Interviewer: The binder covers a patch of helices and loops, hydrophobic in the middle and charged around the rim. The target is the hybrid cluster protein-associated redox disulfide domain-containing protein from Desulfobacula, possibly just one domain of it.

The target sequence is: MSGKKKQVQNRITQQMTVLDVVSTCEKTLPVFKEYDAIAGECICCKSLFESIHSVAKKYDFDLQKLLNRLNAAASSNLL

The starting minibinder, 88 residues long, is: SPAQEKEIDKQFDSLKEYLKKEGELEKFGEERLEELKEKSKKKGINPQLLMYEVLKAMGTPAAVKALIVLGKLTDDPELKKEIERLAQ

The two are predicted to dock like this:
């Protein structure tokens, strides 16, 4: 029971590309699809090799909110 | 169109950085990438399909890895099916 820390996992950073994020954690896919609906296009199809920072800037997303959503998804216990 | 050509250039710059990171840029050759880019511009390829067509034409291990991720991200069922077939 001990050994679990109440710690925010910062595995996903703004320097990682969309490809890096999805490849590392497939659980982030729903987050990207949600943002596709906001953008009105497939962000990842056009920005696969762009950083999370660049994507947020390009589409005028809140960078910290996007990172929080991605990291929350990556830390999810859902299977 | 000039806007479309700018987007194609940007996507190819990002692809070059990915291939450099994967160690494939020099092996595949920037000249071959430039040829693919120019073909894309001449054909007026749908920008949303651009990376699919380029990665498919390359066929390298890094390109296949990127195609698998693209197939997971797209909502186009025909594109998903094609990518799954190519990735085997």
């Amino acid at each position: 029971m001990s050994g679990k820390k109440k710690q925010v996992q910062n595995r996903i950073t703004q320097q990682m590309t969309v490809l890096d994020v999805v490849s590392t954690c497939e659980k982030t896919l729903p987050v990207f699809k949600e943002y596709d609906a906001i953008a009105g296009e497939c962000i990842c199809c056009k920005s696969l090799f762009e950083s999370i920072h660049s994507v947020a800037k390009k589409y005028d997303f809140d960078l910290q909110k996007l990172l929080n959503r991605l990291n929350a998804a990556a830390s999810s216990n859902l299977l | 169109s000039p806007a479309q050509e700018k987007e194609i250039d940007k996507q190819f710059d990002s692809l070059k950085e990915y291939l450099k990171k994967e160690g494939e840029l020099e092996k595949f050759g920037e000249e071959r990438l430039e040829e693919l880019k120019e073909k894309s511009k001449k054909k007026g390829i749908n920008p949303q399909l651009l990376m699919y067509e380029v990665l498919k034409a390359m066929g390298t291990p890094a390109a296949v890895k990127a195609l698998i991720v693209l197939g997971k991200l797209t909502d186009d069922p025909e594109l998903k099916k094609e990518i799954e077939r190519l990735a085997q």

How do they meet?

Designer: All structures and outcomes here are predicted, not measured. The binder's helices 1, 3 and 4 surround target F49 with S14, L15, Y18, M51, L55 and A66. Binder V69 rests on target L19, V22 and L48. At the rim, binder K21, K72 and D75 form salt bridges with target D20, E26 and K33, respectively. Each candidate is compared with the template, the best design so far.

Interviewer: The first candidate carries Y18F, A66G and K72R. How does it fare?

Designer: It ranks far worse, with no reliable binding pose. Binder Y18 and A66 both lie against target L19 and F49, while K72 pairs with E26. Glycine may loosen helix 4, but three simultaneous changes leave the cause open.

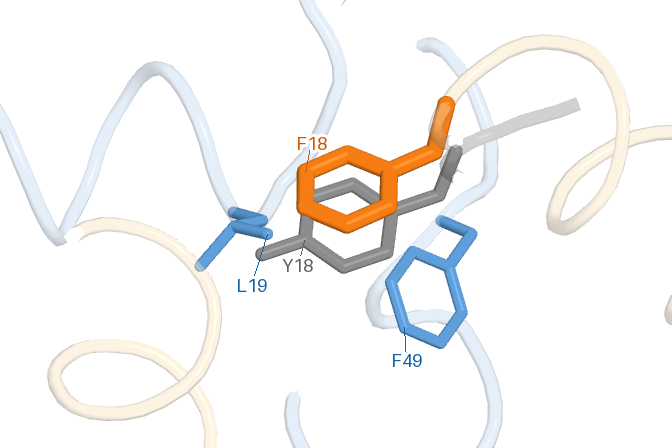
Y18F beside target L19 and F49, with the old side chain gray, the new one orange and target residues blue. The close-ups each come from a single predicted structure, whose polar contacts are dashed; the text goes by what most predictions agree on, which may be fewer bonds.

Interviewer: What about K72R with L73A and K80L?

Designer: That ranks better and becomes the template. R72 keeps the salt bridge to target E26, and A73 still touches C44, though both let go of L29. Binder Q48 gains contact with target K46, while position 80, in helix 5, has no lasting contact either way. Less bulk at 73 may help the binder settle, but that effect isn't isolated.

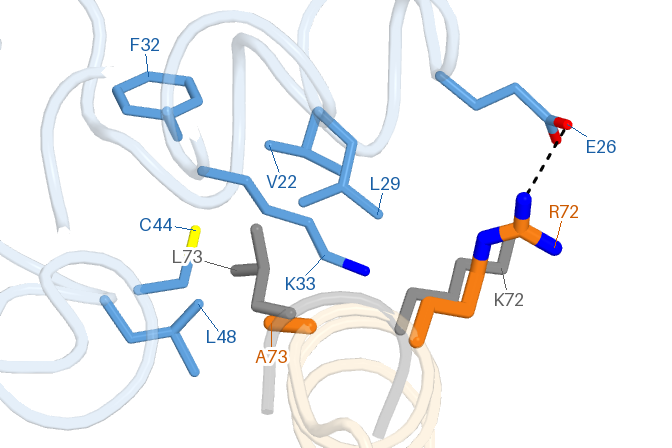
L73A and K72R near target E26, L29 and C44.

Interviewer: On that template, what do Y18H, K21R and A73W do?

Designer: The candidate ranks far worse, and its placement is uncertain. Histidine puts a more polar ring where Y18 covers target L19 and F49, and tryptophan adds bulk where A73 meets C44. Either could matter; binder K21 only grazes target D20.

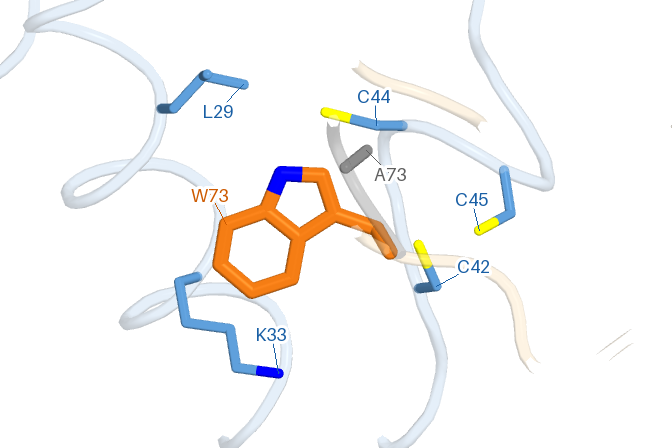
A73W among target L29, K33, C42 and C44.

Interviewer: And A73W alongside Q48F and R72K?

Designer: Far worse again, without a dependable pose. Lysine could still pair with target E26, so suspicion falls on the large rings replacing Q48, beside target K46, and A73, beside C44.

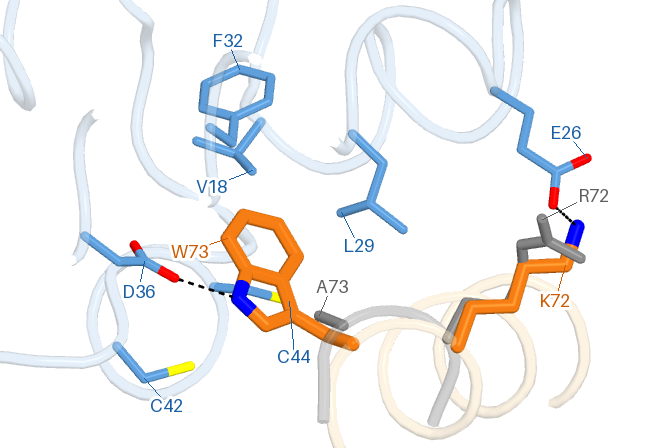
A73W and R72K near target E26, L29 and C44.

Interviewer: Suppose Y18H and Q48F come with A73L.

Designer: This also ranks far worse, and no convincing complex emerges. The starting design accommodates leucine at 73, so the likelier trouble is disturbing Y18 on target L19 and F49, or Q48 on K46.

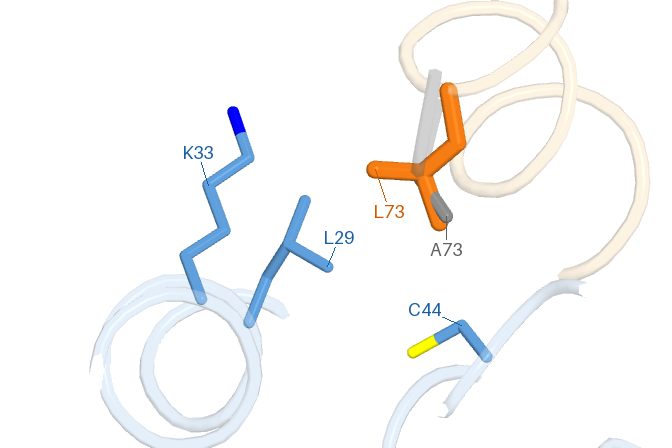
A73L beside target L29, K33 and C44.

Interviewer: How about Q11H, L15M and L55H?

Designer: They rank worse. H11, formerly a glutamine brushing target C45 and K46, reaches F49, and M15 stays on that ring. Binder Y18 adds contacts with target T17 and D20, including a hydrogen bond to D20. However, binder positions 55 and 66 lose F49, and Q48 loses K46. The hydrophobic socket around F49 may suffer from a polar histidine at 55.

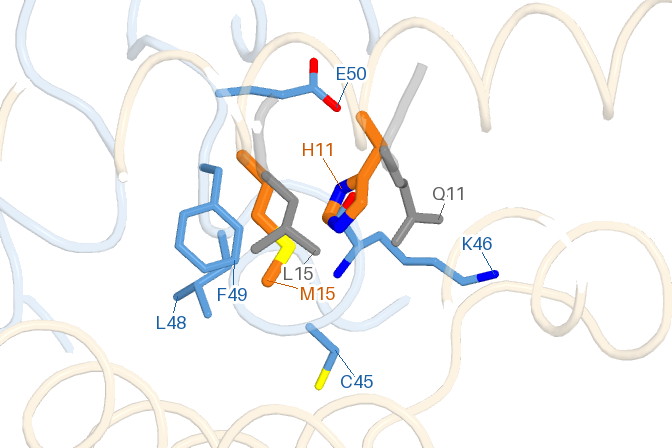
Q11H and L15M near target C45, K46 and F49.

Interviewer: What happens with Q48I, R72E and A73T?

Designer: The design ranks far worse and has no trustworthy pose. The template's contacts with target K46, E26 and C44 are all affected. Charge reversal is a plausible cause, since glutamate at 72 would repel E26 where arginine attracts it.

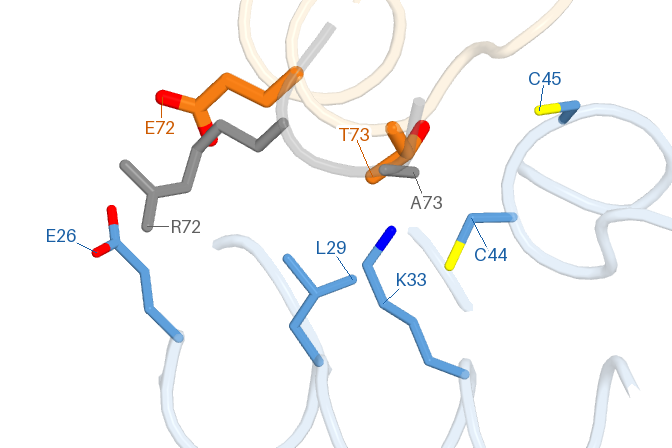
A73T and R72E near target E26, K33 and C44.

Interviewer: Take E7D, K10R and K21H, all in helix 1.

Designer: Together they rank better, giving a new template. Binder E7 sits near the like-charged target E50; D7 instead bridges to K46, though it lies near E41. K10 hardly reaches E50, whereas R10 forms a salt bridge with it, hydrogen-bonds to S54 and lies against K58, despite their shared charge.

H21 gives up a faint contact with target D20, and the packing of Q48 on K46 and R72 on E26 goes. The new charge pairs probably outweigh those losses.

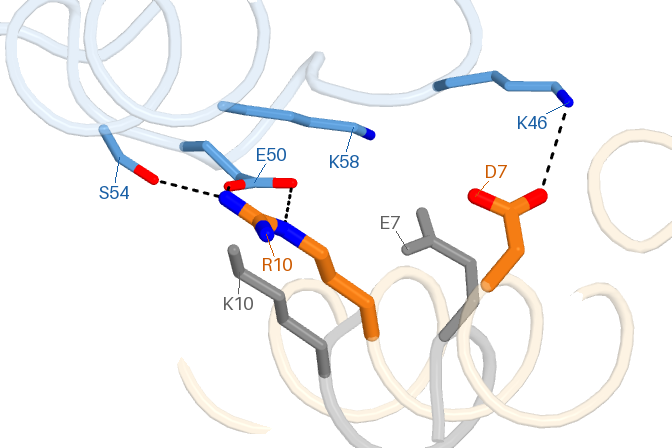
K10R and E7D with target K46, E50, S54 and K58.

Interviewer: From there, what of L55I, A66H and D75N?

Designer: That candidate ranks far worse, with no well-defined pose. Binder L55 and A66 line the socket for target F49, which a branched isoleucine or bulky histidine could distort. D75, in a loop, has only a fleeting contact with target K33.

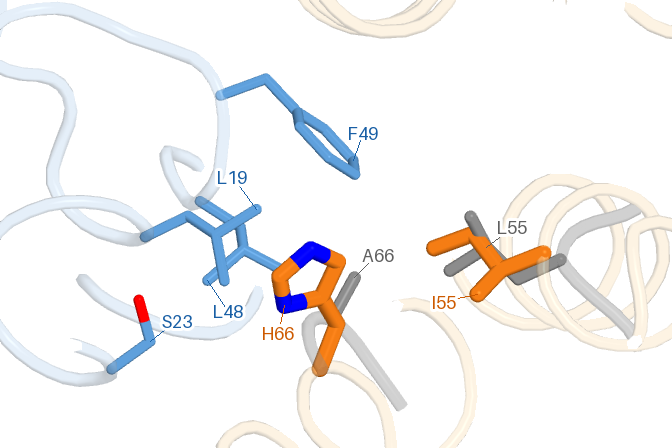
A66H and L55I around target L19 and F49.

Interviewer: And S14Y, A66W and A73W?

Designer: They rank far worse, leaving the binding mode unresolved. Large aromatics replace three small residues: S14 and A66 against target F49, and A73, which touches C44 and hydrogen-bonds through its backbone to K33. Crowding is a reasonable guess.

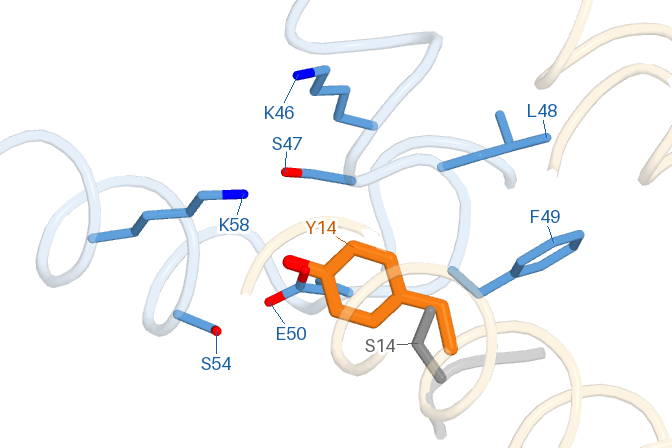
S14Y, with the variant laid onto the earlier design's pose, near target F49 and E50.

Interviewer: What does R72K do alone?

Designer: It ranks about the same, so the template keeps arginine. Lysine preserves the salt bridge with target E26 and also packs against it. Either positive side chain seems to serve.

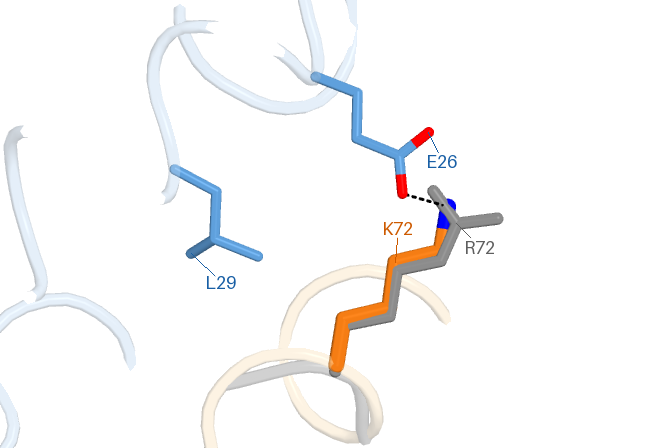
R72K beside target E26 and L29.

Interviewer: How do S14E, V69I and R72M come out?

Designer: Far worse than the template. M72 touches target E26 and L29 but cannot form a salt bridge. I69 loses target L48, which binder L70 picks up. E14 keeps F49 but brings negative charge against target E50, while R10 loses its packing on E50 and its bond to S54, and D7 its bridge to K46. Weakened pairing on both rims may explain the drop.

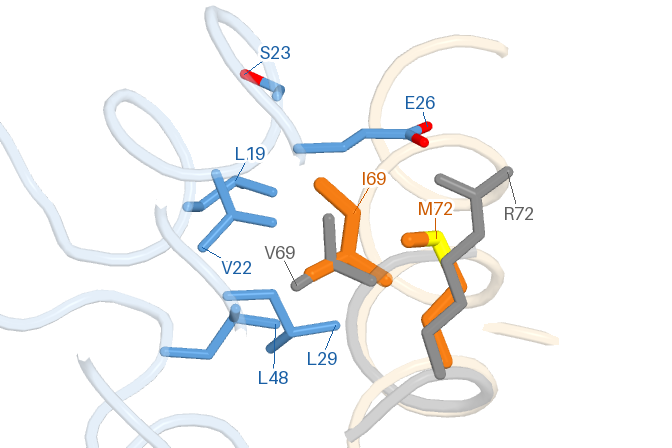
V69I and R72M near target L19, V22, E26 and L48.

Interviewer: Consider Y18R, L70Q and D75L.

Designer: The result ranks far worse, and the pose is unreliable. Y18 on target L19 and F49, and L70 on C45, both give way to more polar residues, probably a poor match for those surfaces. Leucine at 75 also removes the charge near target K33.

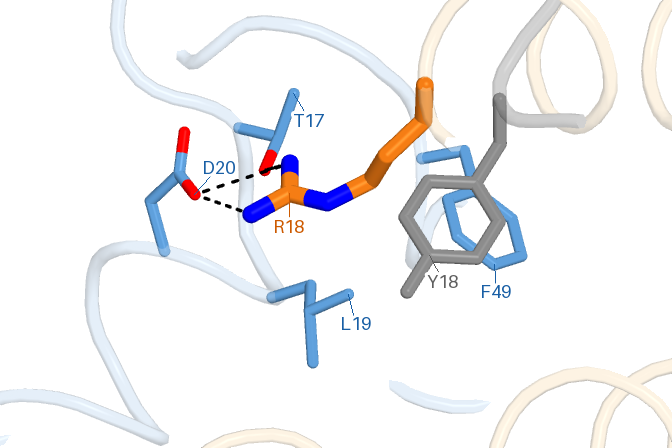
Y18R near target L19, D20 and F49.

Interviewer: What about L15K, K65E and R72N?

Designer: These too rank far worse, with no settled pose. Lysine would bury a charge where L15 meets target F49. Binder K65, lying on target L19 and S23, has its charge reversed, and asparagine cannot keep the salt bridge to E26. Any of these could contribute.

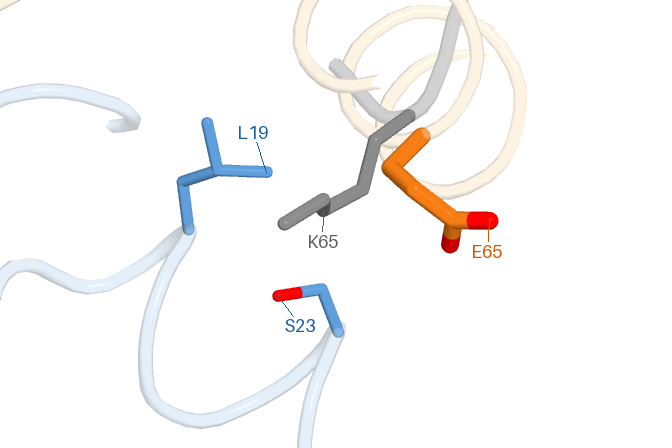
K65E beside target L19 and S23.

Interviewer: And the hydrophobic set L15I, Q48L and M51F?

Designer: It ranks far worse. I15 and L48 keep their predecessors' contacts with target F49 and C45, and F51 spreads from F49 onto C45 and L48. Binder Q11 and K65 gain hydrogen bonds to the target backbone, and L70 reaches target L48. Yet A66 loses F49, V69 loses L19, and D7 loses its bridge to K46. The added bulk may shift the binder off its seat.

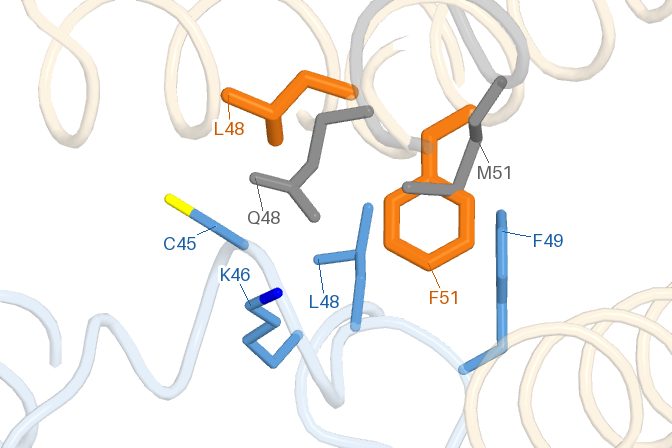
M51F and Q48L near target C45, L48 and F49.

Interviewer: What does the single substitution E22A do?

Designer: It ranks better and is carried forward. Neither side chain, in helix 1, touches the target steadily, and binder M51 and A66 actually lose contact with target F49 and L19, respectively. The contacts don't explain the gain.

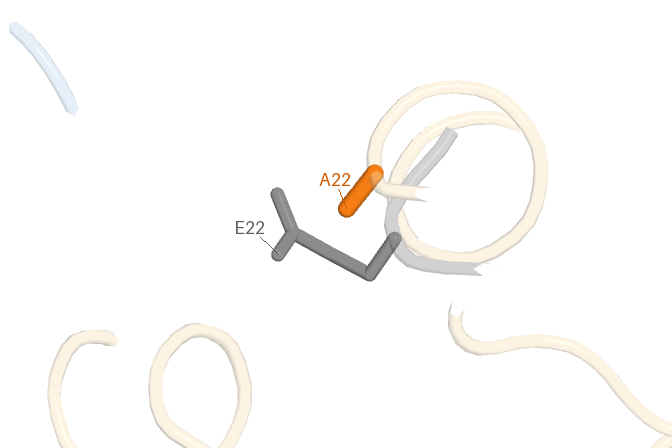
E22A, with no target residue close enough to be drawn.

Interviewer: How does that template take D7E, R10D and L70I?

Designer: With them it ranks far worse. E7 retains the bridge to target K46, although binder Q11 loses that residue, and position 70 moves from target C45 to L48. D10 loses all of arginine's contacts with E50, S54 and K58. That seems the likeliest cause, as aspartate is short and shares E50's charge.

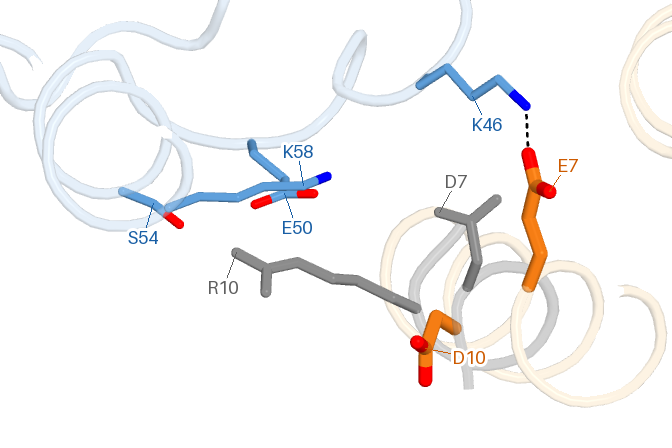
R10D and D7E near target K46, E50, S54 and K58.

Interviewer: And A73W by itself?

Designer: It ranks far worse. Tryptophan keeps target C44 and adds packing on L29, K33 and C42, but the backbone hydrogen bond to K33 disappears, as does binder R10's packing on E50. Here the substitution is isolated: the ring touches more, yet appears too large for the fit.

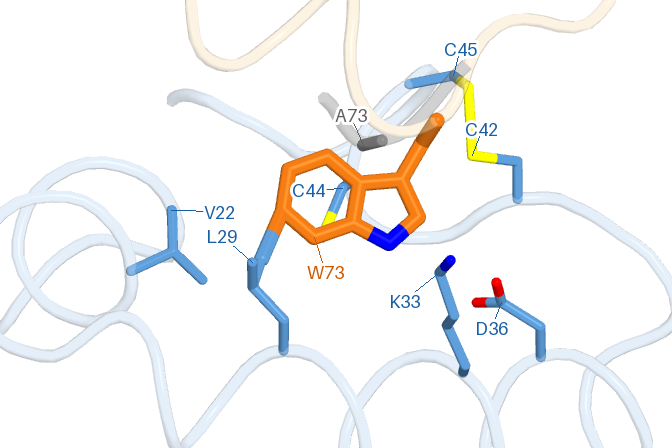
A73W among target L29, K33, C42 and C44.

Interviewer: Which design is best overall?

Designer: The template carrying E7D, K10R, K21H, E22A, K72R, L73A and K80L. It ranks far better than the start, with a confidently predicted interface.

Its sequence is: SPAQEKDIDRQFDSLKEYLKHAGELEKFGEERLEELKEKSKKKGINPQLLMYEVLKAMGTPAAVKALIVLGRATDDPELLKEIERLAQ

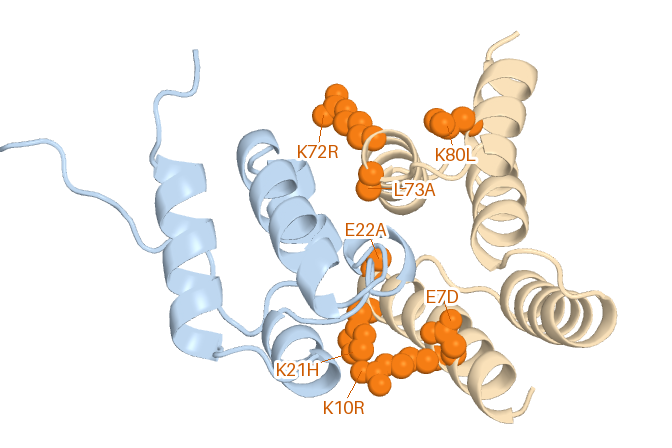
The whole final complex, with the target pale blue, the binder pale orange and side chains that differ from the start as orange spheres.

Interviewer: So what does this target want from a binder?

Designer: The predictions favor a snug, uncharged socket for target F49 and L19: small residues at binder positions 14 and 66, leucine at 15 and tyrosine at 18. Beside it, V69 covers target L19, V22 and L48, and L70 covers C45.

Around the rim, they favor complementary charges: binder D7 for target K46, R10 for E50, K65 for D20, arginine or lysine at 72 for E26, and D75 for K33. Alanine suits position 73, against target C44.

They disfavor tryptophan at 73 and, less certainly because those substitutions come in groups, added bulk or charge in the socket and loss of the positive charge at 10 or 72. Extra contacts alone don't make a design rank better.